# Side-chain replacements in a minibinder against a SleB domain protein

The target was a bacterial cell wall hydrolase SleB domain-containing protein.

Target sequence: MYRAMTLAAALLLAPSHALADEKSCLAEAMYYEARDQGWRGMLAVGIVIQNRVRDDRYPNTVCGVVRQGRYRNGNPVRHKCQFSYYCDGKPERPAEKKPWSVALDLATMLLSNRVQMVGLEDVTHYHATWVNPRWAGHMQKRKRIGSHIFYAQIK

Starting binder sequence: MKYDFTIEEAQAFTRFNAMVIKELKENVEEFVEGDGLTKQQVKDALKFFKKAHKEVKAEYKRQKKENQ

This is the structural model for those sequences.
Amino acid sequence: MYRAMTLAAALLLAPSHALADEKSCLAEAMYYEARDQGWRGMLAVGIVIQNRVRDDRYPNTVCGVVRQGRYRNGNPVRHKCQFSYYCDGKPERPAEKKPWSVALDLATMLLSNRVQMVGLEDVTHYHATWVNPRWAGHMQKRKRIGSHIFYAQIK
Amino acid sequence: MKYDFTIEEAQAFTRFNAMVIKELKENVEEFVEGDGLTKQQVKDALKFFKKAHKEVKAEYKRQKKENQ
């Protein structure tokens, strides 16, 4: 379907601004979650994060959303985070320059509020195509992007 | 497309659009076989991104000139 190719830019009348910490948090999440899925996969993950920010069930900042998990004495508990890269116990930096560059640009674009992807307007969850989580049966499948399937809350 | 970008935003969209255009031109088969698109859908996407890229580049040049 031709509309499936509309993965990028939509015009908004109002300008928006990227916050430095918010940009970094968003880029890191997209990079570590989907760098092997190309820009389409990273963008889709970024859209999930932005949708969560707008949803009262989640923190209202990107950094809050991507750092969700269990904490002890102000430190994330290993392996108890929504985004595993944040608390896998490894102090890593993005090593792959090109995917990291793309993630930074996508973060800027998403924070501008000028980007949407058809079919992902209300998604808040995703899983790899080779996984079958129990929660997926309780949500509405929206779209597959790369190796991820994206879901929205049943209304 | 008319925009009211920051310089950083204009740069990000410019680089992204250039990358996507390059991929659509050079990796048609990957989009057709990998993403299940028709060749016509790839052509339509290329036309869309070329138009968007031209408009964003014009805005980027305008923003850069204003900040000199």
């Amino acid at each position: 379907m031709y509309r499936a190719m509309t993965l990028a830019a939509a015009l908004l009348l109002a300008p928006s601004h990227a916050l430095a910490d918010e940009k970094s948090c968003l880029a890191e999440a997209m990079y570590y979650e989907a760098r092997d899925q190309g820009w389409r996969g990273m963008l889709a993950v970024g859209i999930v994060i932005q949708n969560r920010v707008r949803d009262d069930r989640y923190p209202n900042t990107v950094c809050g959303v991507v750092r969700q998990g269990r904490y002890r004495n102000g430190n994330p508990v290993r392996h108890k985070c929504q985004f595993s890269y944040y608390c896998d116990g490894k102090p890593e930096r993005p090593a792959e320059k090109k995917p990291w560059s793309v993630a930074l640009d996508l973060a800027t674009m998403l924070l501008s509020n000028r980007v949407q992807m058809v079919g992902l307007e209300d998604v808040t969850h995703y899983h790899a195509t080779w996984v079958n989580p129990r929660w997926a049966g309780h949500m509405q499948k929206r779209k597959r992007i790369g190796s991820h399937i994206f879901y929205a809350q049943i209304k | 497309m008319k925009y009211d970008f920051t310089i950083e935003e204009a740069q990000a969209f410019t680089r992204f659009n250039a990358m996507v255009i390059k991929e659509l031109k050079e990796n048609v088969e990957e989009f057709v076989e990998g993403d299940g698109l028709t060749k016509q859908q790839v052509k339509d996407a290329l036309k869309f991104f070329k138009k968007a890229h031209k408009e964003v580049k014009a805005e980027y040049k305008r923003q850069k000139k204003e900040n000199q």

All structures and binding effects described here were inferred by computation, not observed in experiments.

## 1. p.Lys51Glu

The first variant modeled was p.Lys51Glu, and it appeared to leave binding unaffected. Although the pose shifted, neither charge at this position in the binder's second helix made lasting contact with the target. The starting design was retained.

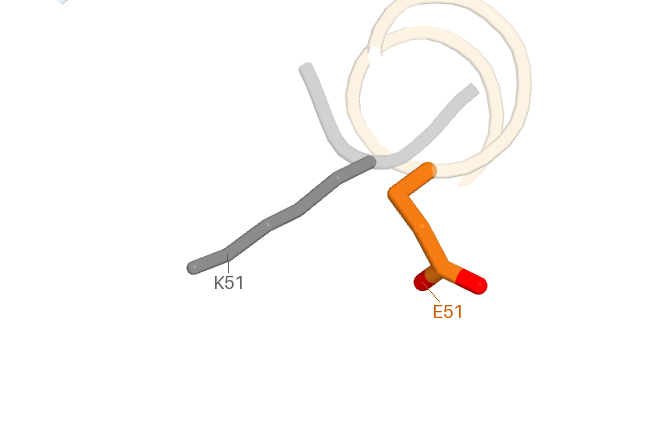
Close-up of p.Lys51Glu, with the old side chain gray and the new one orange; target residues, blue in these views, are too distant to appear. Each close-up shows one of several predicted models, with close polar atoms joined by dashes; the text counts only contacts that most of the models share.

## 2. p.Gln40Glu

The replacement p.Gln40Glu appeared to have no effect on predicted binding and was not kept. Neither the amide nor the carboxylate found a steady partner on the target from this second-helix position.

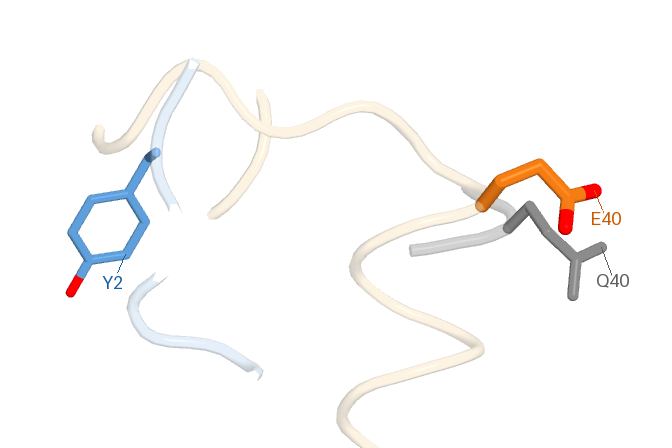
Close-up of p.Gln40Glu with target Tyr2.

## 3. p.Glu9Gln + p.Gln40Ile

Once p.Glu9Gln + p.Gln40Ile was introduced, the modeled binder became neither tighter nor weaker, so the starting design stayed. In the first helix, Gln9 lay against target Thr108 and Ser112 just as glutamate had, suggesting that this contact did not need a charge. Ile40 stayed clear of the interface. The pose shifted, and binder Asp35 added packing against target Arg40.

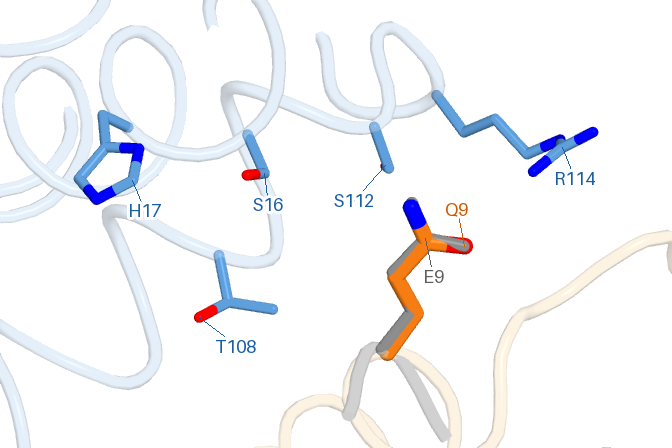
Close-up of p.Glu9Gln with target residues including Thr108, Ser112 and Arg114.

## 4. p.Asn17Phe + p.Phe31Tyr

Calculations indicated that p.Asn17Phe + p.Phe31Tyr favored complex formation, and this became the best design so far. Neither original residue had engaged the target steadily. Now Phe17, in the first helix, packed against target Met5, while Tyr31, in the loop between the helices, hydrogen-bonded to target Trp39. The pose shifted, drawing binder Glu9 off target Thr108. Either the added hydrophobic surface or the new hydroxyl could have helped.

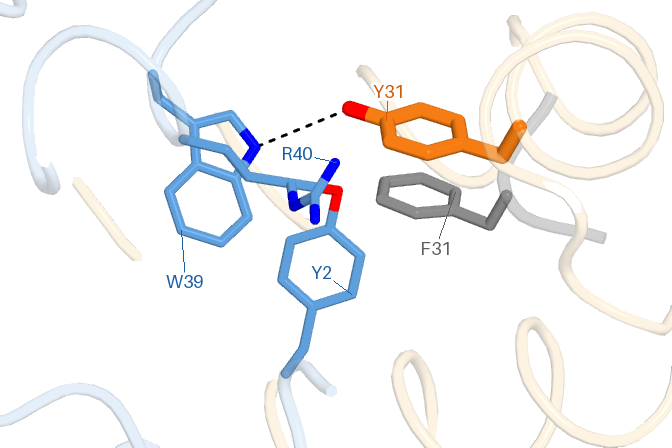
Close-up of p.Phe31Tyr with target Tyr2, Trp39 and Arg40.

## 5. p.Glu23Lys + p.Gln41Asp

The predicted effect of p.Glu23Lys + p.Gln41Asp, judged against the best design so far, was a reduction in binding, and the pair was dropped. Glu23, in the first helix, had hydrogen-bonded to target Trp39, whereas lysine only grazed it. A carboxylate can accept a hydrogen bond from the indole NH and a lysine side chain cannot. That seemed the likelier cause, since position 41 in the second helix remained out of contact.

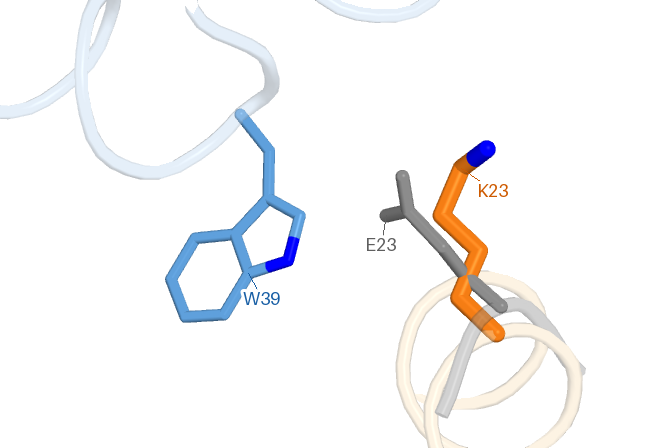
Close-up of p.Glu23Lys with target Trp39.

## 6. p.Phe13Leu + p.Glu23Met

With p.Phe13Leu + p.Glu23Met, the binder was expected to bind far less tightly, and the variant was discarded. Phe13, in the first helix, had rested on target Met109, Arg114 and Val115. Leucine offered less surface, and methionine removed the carboxylate that bonded to target Trp39. No reliable pose emerged, so the two losses could not be separated.

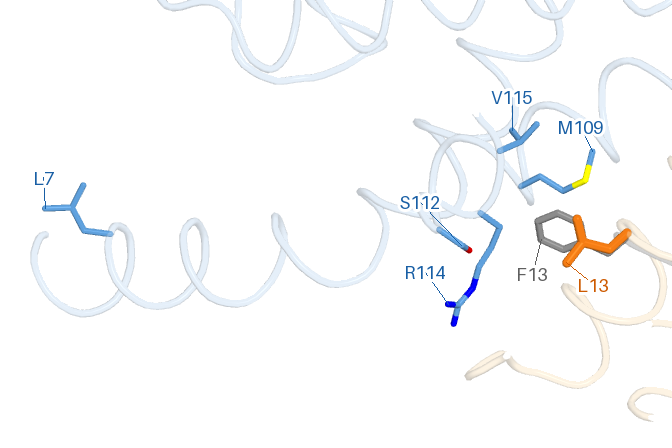
Close-up of p.Phe13Leu with target residues including Met109, Arg114 and Val115.

## 7. p.Lys25Glu

Modeled next was p.Lys25Glu, which appeared to leave binding unchanged and was not adopted. Although in the first helix, this position held no steady target contact with either charge.

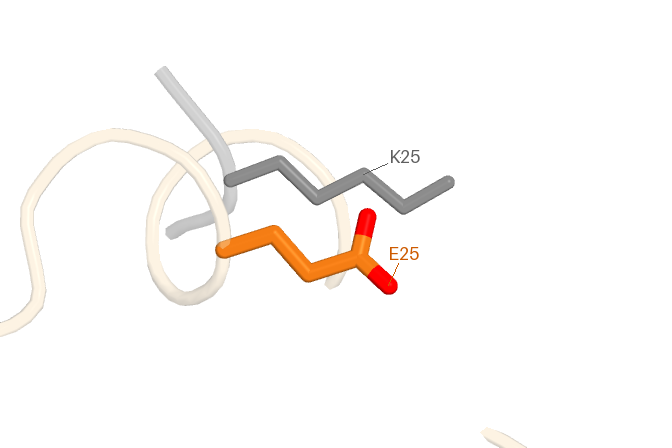
Close-up of p.Lys25Glu, with no target residue near enough to draw.

## 8. p.His53Leu + p.Ala58Lys

The pair p.His53Leu + p.Ala58Lys appeared to make no difference to predicted binding and was set aside. Both second-helix positions were away from the interface before and after. Binder Glu9 regained its packing on target Thr108, with no evident benefit.

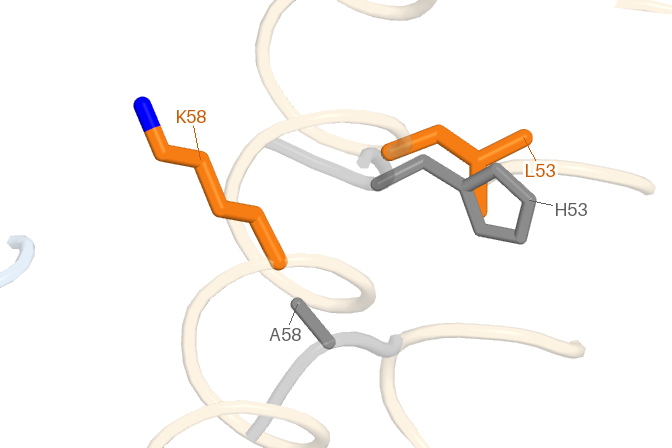
Close-up of p.His53Leu + p.Ala58Lys, with no target residue near enough to draw.

## 9. p.Arg15Ser + p.Val20Met

Once p.Arg15Ser + p.Val20Met was introduced into the first helix, the binder became weaker in the model, and neither replacement was kept. Arg15 had packed against target Asp105 and formed a salt bridge with it, but the short, neutral serine scarcely reached it. Met20 preserved valine's contact with target Trp39. The lost ion pair was therefore the more plausible explanation, though it was not tested alone.

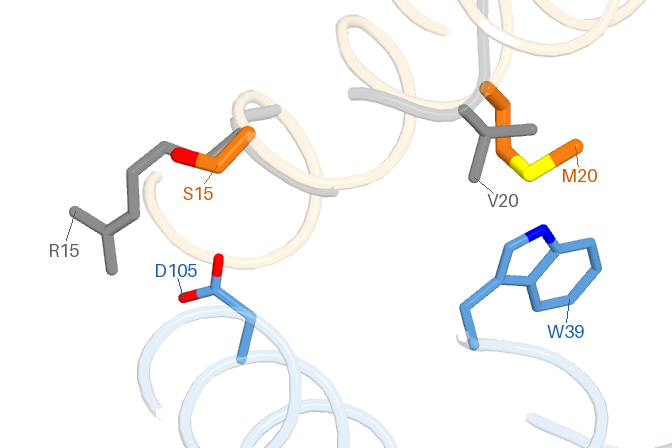
Close-up of p.Arg15Ser + p.Val20Met with target Trp39 and Asp105.

## 10. p.Tyr3Leu + p.Phe16Val

Calculations indicated that p.Tyr3Leu + p.Phe16Val was neutral toward complex formation, so the best design so far stood. Phe16, in the first helix, had spanned target Trp39, Leu106 and Met109. Valine kept the latter two and touched Asp105 instead of Trp39. In the N-terminal loop, Leu3 gave up tyrosine's contact with target Leu7. Binder Arg15 also lost its packing on Asp105, and Tyr31 its hydrogen bond to Trp39. The contacts did not explain why these losses cost so little.

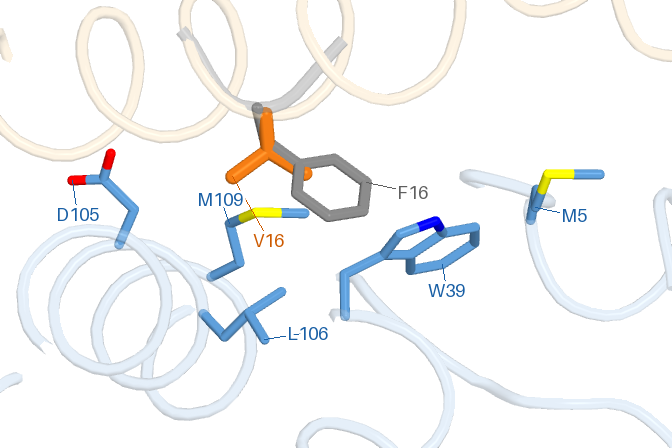
Close-up of p.Phe16Val with target residues including Trp39, Asp105, Leu106 and Met109.

## 11. p.Ala12Leu + p.Glu23Arg

The computed effect of p.Ala12Leu + p.Glu23Arg was a large reduction in binding, and the variant was rejected. The small methyl of Ala12, in the first helix, had sat against Asp105 and Thr108 on a target helix, where leucine may have been too bulky. Arginine also removed the hydrogen-bond acceptor for target Trp39. The complex could not be modeled with confidence, leaving both explanations open.

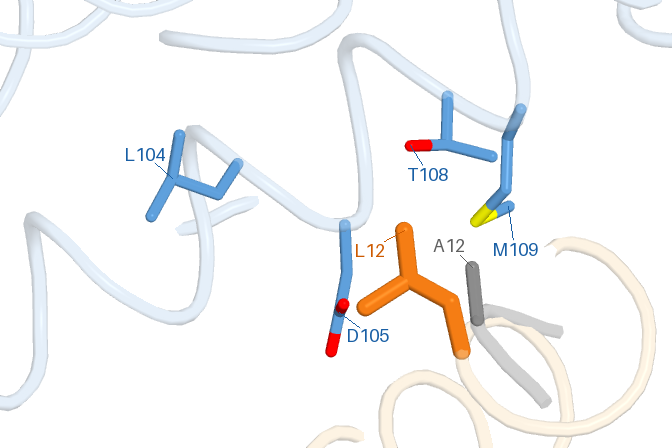
Close-up of p.Ala12Leu, laid onto the earlier pose, with target Leu104, Asp105, Thr108 and Met109.

## 12. p.Ala12Asn + p.Asp35Gln

With p.Ala12Asn + p.Asp35Gln, the binder was expected to bind much less tightly, and the pair was not kept. Asparagine put a larger, polar group where alanine had fitted against target Asp105 and Thr108. In the connecting loop, glutamine removed the charge behind Asp35's salt bridge to target Arg40. Again there was no dependable pose to show which mattered.

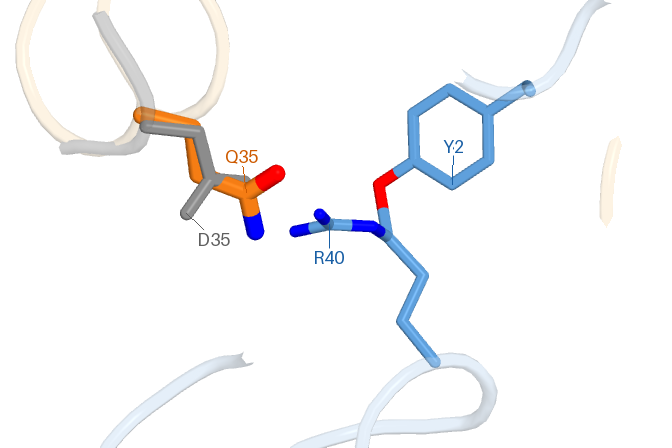
Close-up of p.Asp35Gln, laid onto the earlier pose, with target Tyr2 and Arg40.

## 13. p.Val28Gly + p.Phe49Tyr

Modeled here was p.Val28Gly + p.Phe49Tyr, which appeared to enhance binding and became the best design so far. Position 28, in the connecting loop, had no steady target contact either way, and Tyr49, in the second helix, lost phenylalanine's packing on target Tyr2. The benefit was probably indirect, perhaps through glycine's backbone freedom. As the pose shifted, binder Asp4 gained a salt bridge to target Arg114, and Glu9 returned to target Thr108.

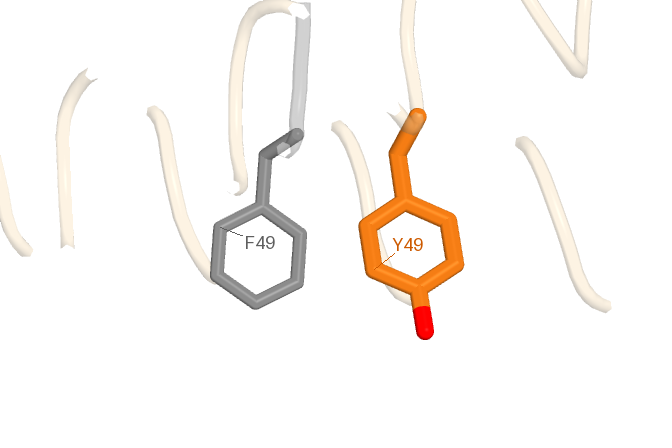
Close-up of p.Phe49Tyr, with the old binder laid onto the new pose and no target residue near enough to draw.

## 14. p.Ala12Gly + p.Tyr31Ile

The pair p.Ala12Gly + p.Tyr31Ile appeared to impair predicted binding severely and was discarded, with no trustworthy pose. Glycine removed the methyl resting on target Asp105 and Thr108, and it also tends to destabilize helices. Tyr31 had hydrogen-bonded to target Trp39 and made a backbone hydrogen bond with target Arg40. Isoleucine lacked the hydroxyl and might also have altered the loop.

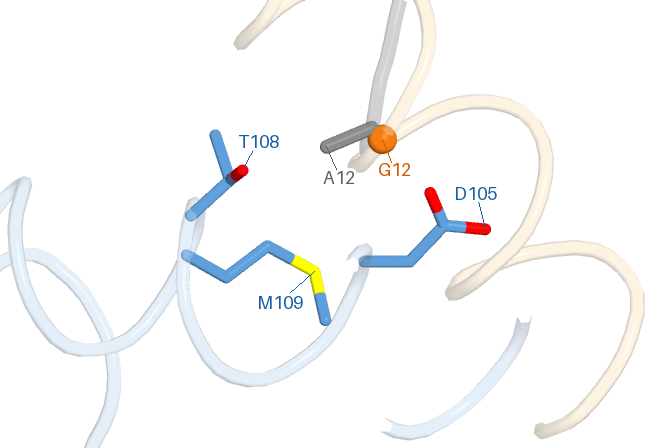
Close-up of p.Ala12Gly with target Asp105, Thr108 and Met109.

## 15. p.Phe16Thr + p.Asp35Arg

Once p.Phe16Thr + p.Asp35Arg was introduced, the binder was predicted to become weaker, and the pair was dropped. Thr16 kept only Met109 of the target's hydrophobic patch, losing Trp39 and Leu106. Arg35 put a positive charge beside target Arg40, where aspartate had packed and formed a salt bridge. Binder Asp4 also lost its salt bridge to target Arg114. Poorer packing and repulsion could both have contributed.

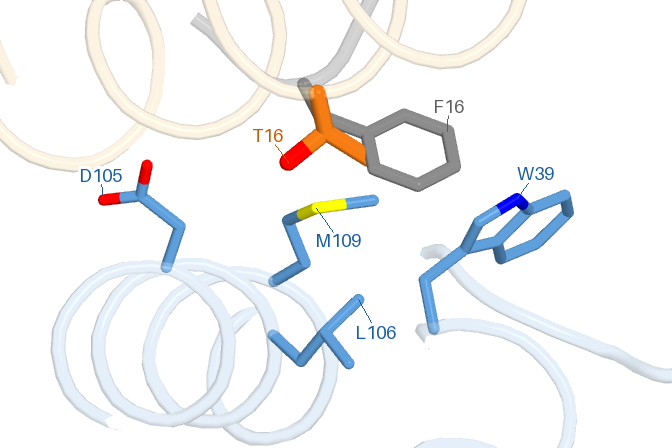
Close-up of p.Phe16Thr with target Trp39, Asp105, Leu106 and Met109.

## 16. p.Tyr31Ser

Calculations indicated that p.Tyr31Ser was neutral toward complex formation, so tyrosine stayed. Serine lost the hydrogen bonds to target Trp39 and Arg40, but binder Glu33 picked up a backbone hydrogen bond with Arg40, perhaps compensating. Tyrosine thus seemed dispensable, which cast suspicion on Gly12 in variant 14 without clearing Ile31.

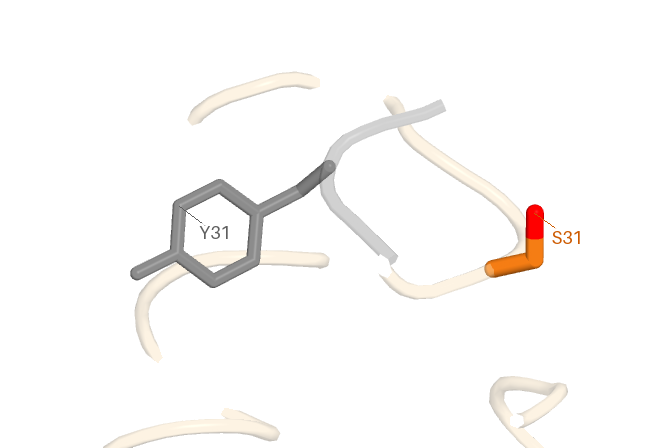
Close-up of p.Tyr31Ser, with the old binder laid onto the new pose and no target residue near enough to draw.

## 17. p.Glu9Asp + p.Phe16Leu

The predicted effect of p.Glu9Asp + p.Phe16Leu was a steep reduction in binding, and the variant, which gave no credible pose, was rejected. Aspartate is shorter than glutamate and less suited to a helix, so it may have failed to reach target Thr108 and Ser112. Leucine replaced the ring lying on target Trp39, Leu106 and Met109. Since valine had been tolerated there in an earlier design, losing the ring was not a sufficient explanation.

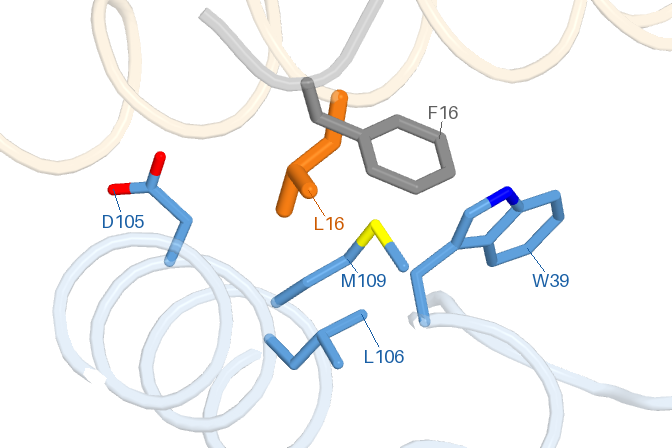
Close-up of p.Phe16Leu with target Trp39, Asp105, Leu106 and Met109.

## 18. p.Asp35Leu

With p.Asp35Leu, the binder was expected to bind more tightly, and this became the best design so far. Leucine gave up the salt bridge to target Arg40 and packed against target Trp39. Binder Glu23 took over as Arg40's partner, and binder Gly34 formed a backbone-to-backbone hydrogen bond with target Val118. The loop apparently gained hydrophobic contact without leaving the arginine unpaired. An acid at position 35 was evidently not essential, making Asn12 the stronger suspect in variant 12.

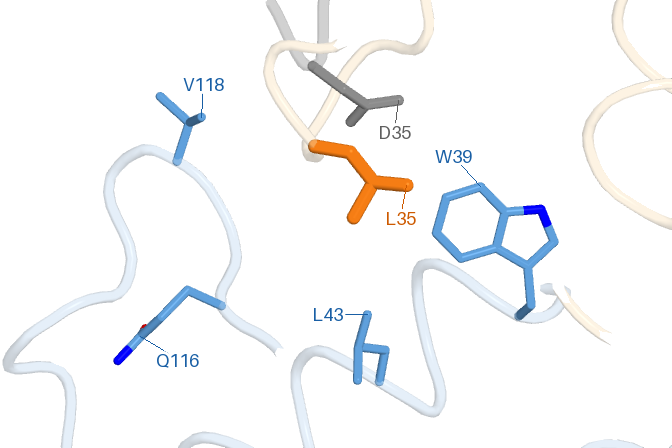
Close-up of p.Asp35Leu, with the old binder laid onto the new pose, showing target Trp39, Leu43, Gln116 and Val118.

## 19. p.Phe5Trp + p.Glu23Ala

Modeled in this case was p.Phe5Trp + p.Glu23Ala, which appeared to impair binding greatly and was not kept. In the N-terminal loop, Trp5 lay against target Arg114 as phenylalanine had. Ala23, however, lost both the hydrogen bond to target Trp39 and the salt bridge to target Arg40. That loss was the probable cause, though a cost from the bulkier tryptophan could not be excluded.

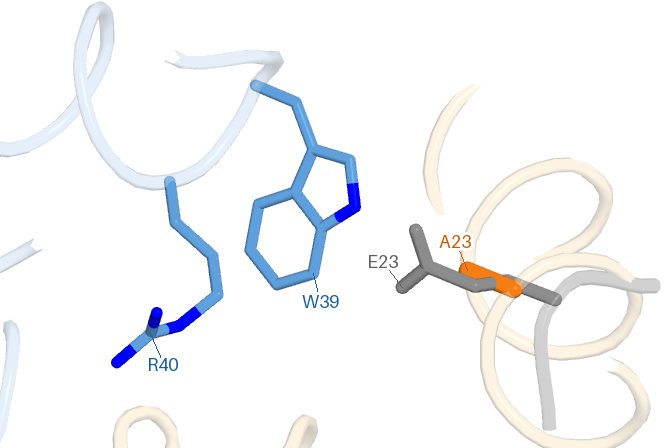
Close-up of p.Glu23Ala with target Trp39 and Arg40.

## The final design

The best design overall was variant 18, carrying p.Asn17Phe + p.Val28Gly + p.Phe31Tyr + p.Asp35Leu + p.Phe49Tyr. It was predicted to bind far better than the starting design, with a confidently modeled interface.

Final binder sequence: MKYDFTIEEAQAFTRFFAMVIKELKENGEEYVEGLGLTKQQVKDALKFYKKAHKEVKAEYKRQKKENQ

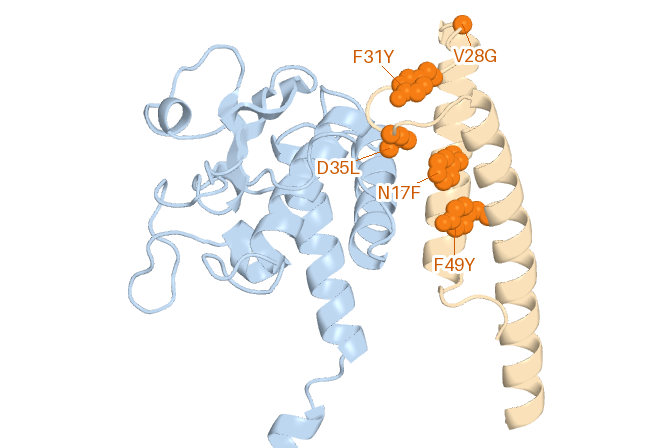
The final complex, with the target pale blue, the binder pale orange and the side chains that differ from the start as orange spheres.

## What this target wants from a binder

The predictions favored a first helix that laid hydrophobic side chains along target Trp39, Val102, Leu106 and Met109, using binder Phe13, Phe16, Met19 and Val20. Position 16 tolerated valine in one pairing, but not threonine or leucine in others. Alanine suited position 12, against target Asp105 and Thr108, and glutamate or glutamine suited position 9.

Complementary charges bordered this core: binder Asp4 with target Arg114, Glu8 with target Lys23, Arg15 with target Asp105, and Glu23 with target Arg40. Glu23 also hydrogen-bonded to target Trp39. In the loops, binder Phe5 rested on target Arg114, Val32 and Leu35 covered Trp39, and Gly34 bonded to the backbone of target Val118. Leucine at position 35 was the only gain traced to a single replacement.

The predictions argued against enlarging or removing the methyl of Ala12, losing the acid at position 23, shortening Arg15, or placing a positive charge near target Arg40, although each warning came from paired replacements. Charge changes at binder positions 25, 40 and 51, which had no steady target contact, made little predicted difference.